# A nanobody on the helical face of a GIY-YIG nuclease

The surface covered by this nanobody was a mostly helical stretch near the target's C-terminus, where two aromatic side chains lay between arginines. The target was a GIY-YIG nuclease family protein from the Patescibacteria group. All structures were modeled, so every effect on binding is a prediction rather than a measurement.

Target: MYFVYLLQSEKDHQYYIGQTQDLSIRLEQHNAGTVRSTRHRTPFRLVGHETHPTRAEARWREYTLKRSAHQRKKFIEKLTHIPG

Starting nanobody: QVQLQESGGGLVQPGGSLRLSCAASGDTRGIGAVGWYRQAPGHQRELVAVKIDGRPPDYTESVKGRFTISRDNARKMVYLQMNSLKPEDTAVYYCNALQEVEIGGLTLLESYWGQGTQVTVSS

This is the structural model for those sequences.
């Protein structure tokens, strides 16, 4: 099982999208400050995730979400249950 | 605009090999991800292989060790080497490319598909 996940920073209230095989370990890594790209934005809460059967599918989805504002907005709306 | 055209499909016996090619034309600058999808009759299109810039290639589980995606940027080509083919690999195979395009200070992501090439694995 591969996860594409949405975090929200409790410091700046902005989102972060990532990919992992283990949500609990990855969230712990973010909040321990061991992930360079998010270290300055801790702590994070897990908002939600999608599951994918293969790493290839999860990586493709993550790439797309990071580079398409439209798809990212839809992903966030789905996981937060907030339209618009 | 980018146009993709696949070739190299055909009829092959189980255990055989095929090499699919995907020729990209037009302004290919900003293509950072390419992939191969396949669709068998009555099934949804599935991702088979991906190559994302800065990462090693990745594959769906059923083709690992048998298929290899590669990209030749100088020739604007994407390849899928398919070895040890099985009847369950029978499908139309599609090349897909994702391009970052800057318009008016905004970055957009464009997706391009080829028309597909038929691969049939049958004794």

Numbering is sequential along each chain and follows no antibody scheme.

At the start, binder Ala33, Leu47, Val50, Asn96 and Leu98 gathered around target Trp60, to which binder Tyr37 hydrogen-bonded. Binder Asp58 formed salt bridges with target Arg55 and Arg59, as did binder Glu100 with target Arg67. Each mutant was made from the best design so far, the incumbent, and compared with it.

## CDR3 and CDR2

T107Q replaced a CDR3 threonine that had no stable contact with the target. The nanobody ended up binding better in the prediction, and the mutant became the incumbent. Gln107 lay against target Arg67 and made a backbone-to-backbone hydrogen bond with target Ala69. Its longer side chain may have helped settle the loop where the main chains could pair.

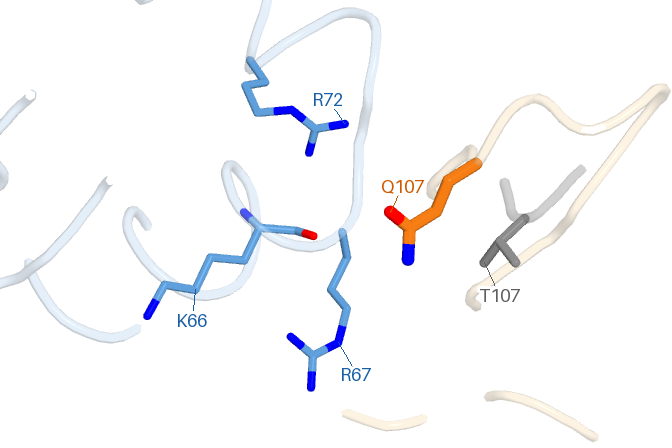
T107Q, with the old side chain in gray, the new one in orange, and target Lys66, Arg67 and Arg72 in blue. The close-ups each come from a single predicted structure, whose polar contacts are dashed; only those that persist from model to model count as bonds in the text.

V50I/P56G changed CDR2, where Val50 touched target Ala56 and Trp60, and Pro56 had no lasting contact. The computed verdict was a gain, and both substitutions were kept. Ile50 touched the same partners, while Gly56 found none at this stage. Fuller packing or a freer backbone could have been responsible.

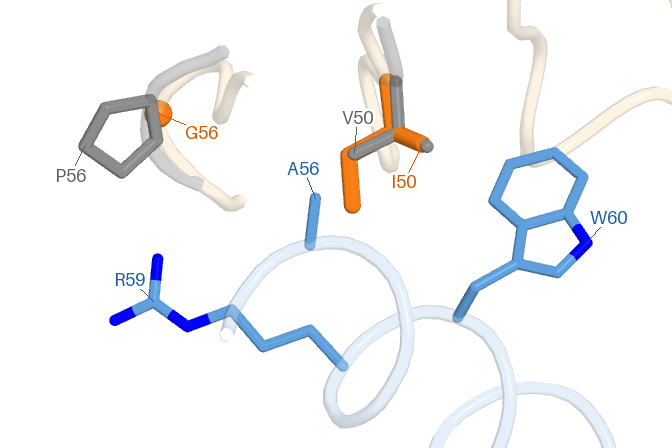
V50I/P56G, with target Ala56, Arg59 and Trp60.

## Around target Trp60, Tyr63 and Arg67

L98W enlarged the CDR3 leucine resting on target Trp60 and Tyr63. With it in place, predicted binding was far weaker than for the incumbent. No reliable bound arrangement emerged, perhaps because an indole was too bulky to fit beside those rings.

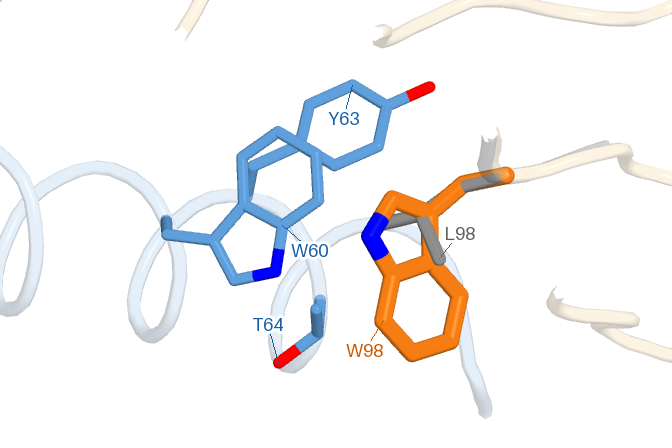
L98W laid onto the earlier design's pose, with target Trp60, Tyr63 and Thr64.

A33F/D58I replaced CDR1 Ala33, which touched target Trp60 and Tyr63, and CDR2 Asp58, which paired with target Arg55 and Arg59. The mutant was predicted to bind about as well as before and was not kept. It docked differently, with Phe33 on target Thr34 and Ile58 grazing target Ala32, so the tie did not show that the original interface tolerated either change.

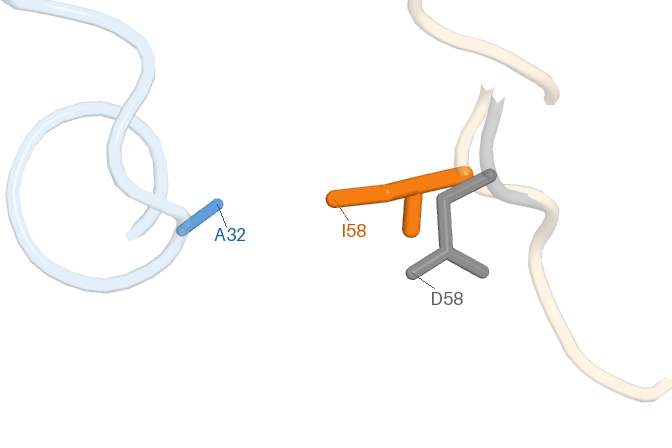
D58I, with the old binder laid onto the new pose beside target Ala32.

I52P/L109M altered CDR2 Ile52, which touched target Tyr63, and CDR3 Leu109, which lay across target Tyr63, Thr64 and Arg67. The modeled verdict was a loss. The nanobody shifted: Pro52 met target Thr34, while Met109 touched target Arg26 and Val35 and made a backbone hydrogen bond to target Arg59. Either substitution could have loosened the packing around Tyr63.

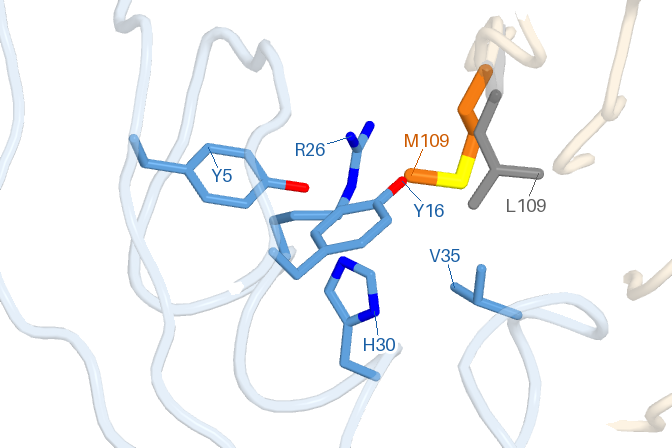
L109M, with the old binder laid onto the new pose among target Tyr5, Tyr16, Arg26, His30 and Val35.

L108W replaced a CDR3 leucine that only brushed target Arg67. With tryptophan there, expected binding was about the same, and the incumbent stayed. Trp108 reached target His70, so there seemed to be room for bulk but little reward for it.

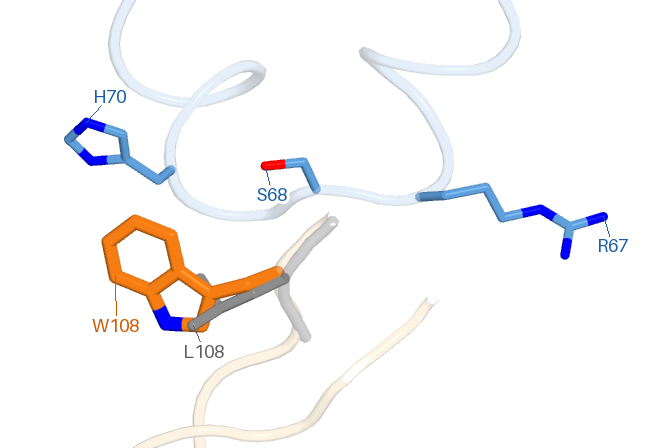
L108W, with target Arg67, Ser68 and His70.

I50V/L98K shortened the isoleucine on target Ala56 and Trp60 and put a charge in place of the leucine on target Trp60 and Tyr63. The nanobody ended up with far worse predicted binding. Both positions kept their partners, binder Glu100 gained contact with target Tyr63, and binder Lys64 no longer sat near the like-charged target Arg55. These contacts did not explain the loss, though partly burying lysine's charge was a plausible cost.

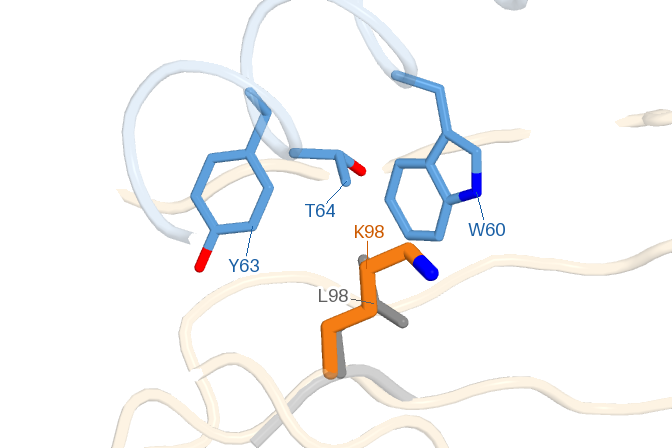
L98K, with target Trp60, Tyr63 and Thr64.

L98Y exchanged that same leucine, on target Trp60 and Tyr63, for tyrosine. The prediction was a large loss. The complex had no dependable pose, again suggesting that a rigid ring fitted poorly where a branched aliphatic chain had sat.

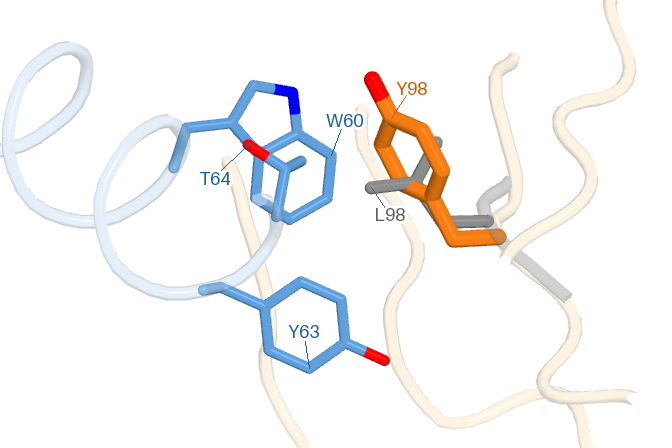
L98Y, with target Trp60, Tyr63 and Thr64.

## The flanks of the aromatic patch

D53S/L108D replaced CDR2 Asp53, which had no regular partner, and Leu108, at the fringe of target Arg67. With both in place, computed binding was stronger, and the mutant became the incumbent. Asp108 paired its backbone with that of target Arg67 and both touched and hydrogen-bonded to target Ser68. Ser53 made no stable contact, and a salt bridge from binder Arg55 to target Glu62 disappeared. A small acidic residue probably suited this polar, basic edge, although its effect was not isolated.

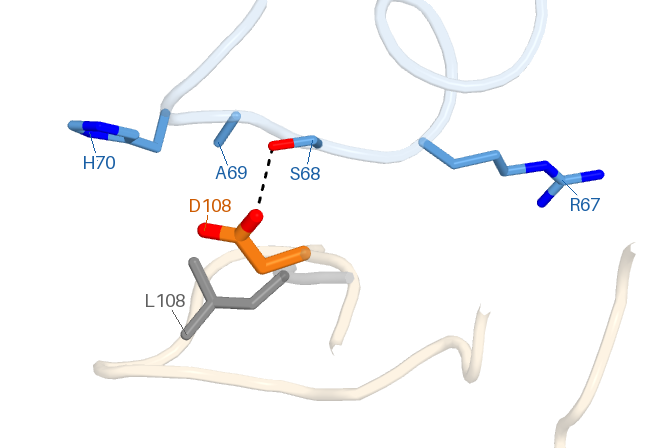
L108D, with target Arg67, Ser68, Ala69 and His70.

G56S/D58N changed CDR2 Gly56, which by now made a backbone hydrogen bond to target Arg59, and Asp58, which bridged target Arg55 and Arg59 and touched target Ala56. The nanobody ended up binding worse in the model. It took another pose, in which neither new residue held a contact. Losing the negative charge or glycine's flexibility may have released the arginines.

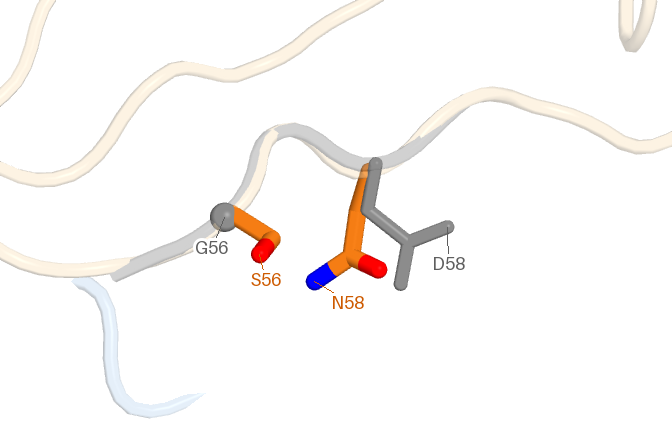
G56S/D58N, with the old binder laid onto the new pose and no target residue close enough to draw.

G32N/Y59K altered CDR1 Gly32 and CDR2 Tyr59, which lightly touched target Tyr63 and Ala56, respectively. The computed verdict was a heavy loss. In a changed pose, Asn32 skimmed target Arg36 and Lys59 had no steady partner. Such faint original contacts did little to explain the result.

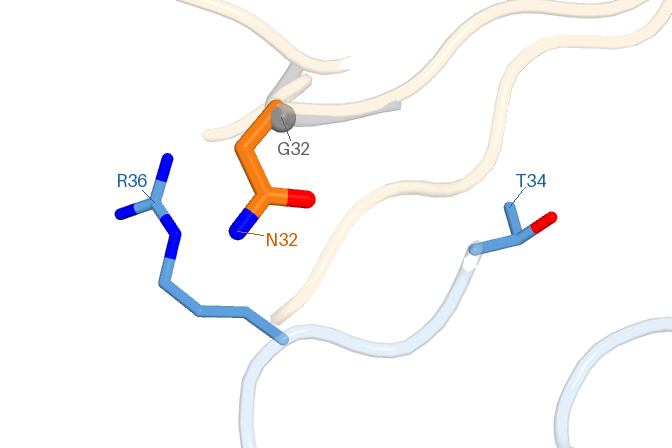
G32N, with the old binder laid onto the new pose near target Thr34 and Arg36.

D58A/Q107Y removed the aspartate paired with target Arg55 and Arg59 and the glutamine engaging target Arg67 and Ala69. With these substitutions, predicted binding was far weaker than for the incumbent. The nanobody moved, leaving Ala58 without a partner, while Tyr107 met target Ser37 and made a backbone hydrogen bond to target Lys66. Disturbing both flanks together likely undid the original fit.

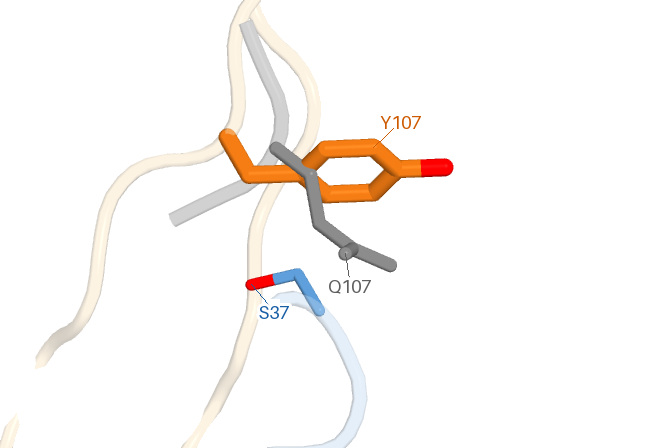
Q107Y, with the old binder laid onto the new pose beside target Ser37.

G32F added a ring to the glycine that grazed target Tyr63. The mutant was predicted to bind far worse. No trustworthy pose was found, suggesting that this position needed glycine's small size or its backbone freedom.

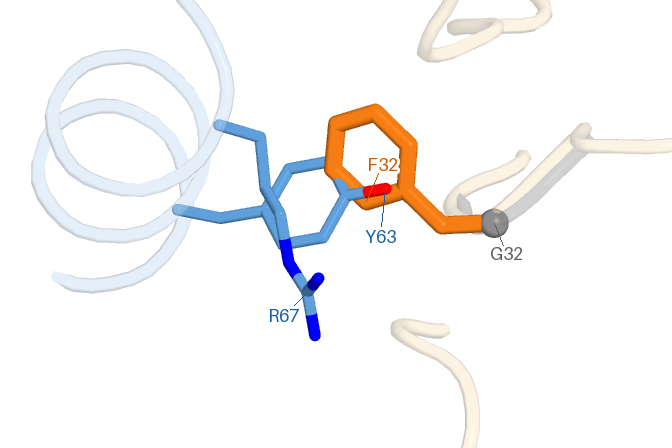
G32F laid onto the earlier design's pose, with target Tyr63 and Arg67.

## The helix from target Ala56 to Tyr63

I50V/E102R trimmed the isoleucine on target Ala56 and Trp60 and reversed the charge of CDR3 Glu102, which had no stable contact. The modeled verdict was neutral, and the incumbent stayed. Val50 kept both partners and Arg102 found none. Binder Ile52 gained contact with target Arg59, binder Arg55 regained its bridge to target Glu62, and binder Lys64 was no longer close to target Arg55. Valine thus seemed acceptable, pointing to lysine as the likelier problem in I50V/L98K.

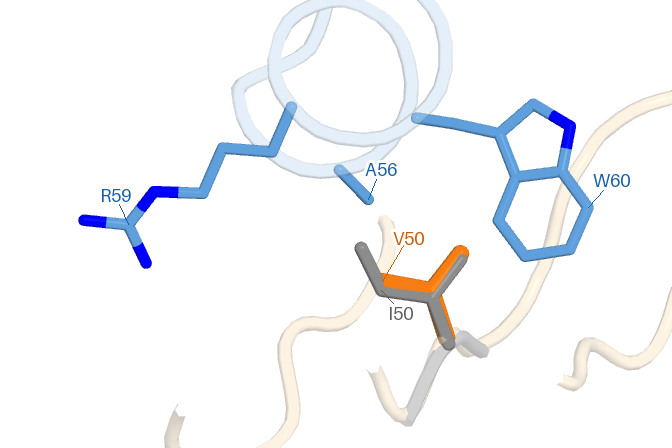
I50V, with target Ala56, Arg59 and Trp60.

L98Y, now made on the newer incumbent, again replaced the leucine against target Trp60 and Tyr63. With it in place, expected binding was far weaker. Tyr98 only brushed target Tyr63, binder Leu47 lost target Trp60, and binder Lys64 left the vicinity of target Arg55. The ring apparently disrupted neighboring packing as well as its own.

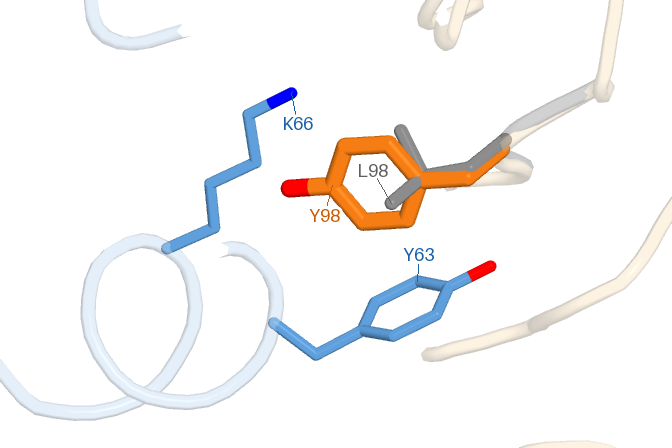
L98Y, with the old binder laid onto the new pose near target Tyr63 and Lys66.

D58E/L98N lengthened the acid bridging target Arg55 and Arg59 and put an amide in place of the leucine on target Trp60 and Tyr63. Computed binding ended up far worse. There was no reliable pose to inspect. Lost hydrophobic packing was a likely cause, but the longer acid could also have contributed.

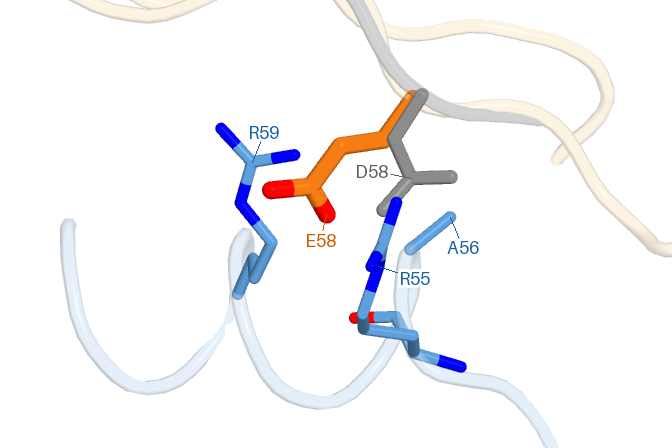
D58E laid onto the earlier design's pose, with target Arg55, Ala56 and Arg59.

## The whole interface

The best design carried V50I/D53S/P56G/T107Q/L108D. It was predicted to bind far better than the start, through a confidently modeled interface.

Final nanobody: QVQLQESGGGLVQPGGSLRLSCAASGDTRGIGAVGWYRQAPGHQRELVAIKISGRGPDYTESVKGRFTISRDNARKMVYLQMNSLKPEDTAVYYCNALQEVEIGGLQDLESYWGQGTQVTVSS

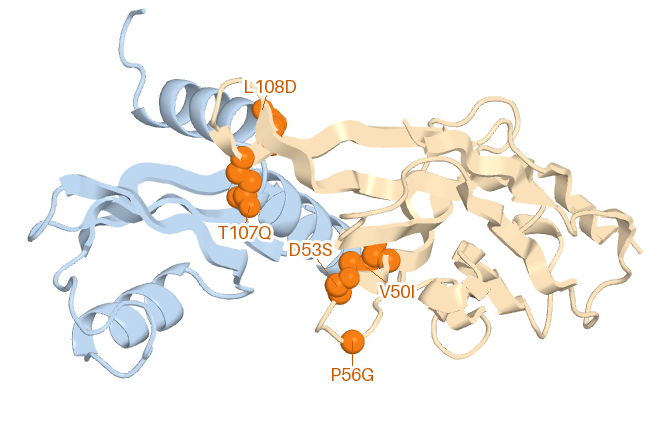
The final complex, with the target pale blue, the binder pale orange, and side chains that differ from the start as orange spheres.

The predictions favored an aliphatic center around target Trp60 and Tyr63, built from binder Ala33, Leu47, Ile52, Leu98 and isoleucine or valine at 50, with a hydrogen bond from binder Tyr37. On one flank, binder Gly56 and Asp58 met target Arg59, and the aspartate also paired with target Arg55. On the other, binder Glu100 paired with target Arg67, binder Gln107 and Asp108 supplied main-chain hydrogen bonds, and binder Leu106 and Leu109 added packing.

The models argued against aromatic, charged or polar replacements for binder Leu98 and against adding a side chain at binder Gly32. Replacing binder Asp58 also looked risky: it was never changed alone, but no mutant lacking it reliably kept the pose. Overall, the predictions favored compact hydrophobic side chains against the target's rings, with acids and hydrogen-bonding partners at the basic edges.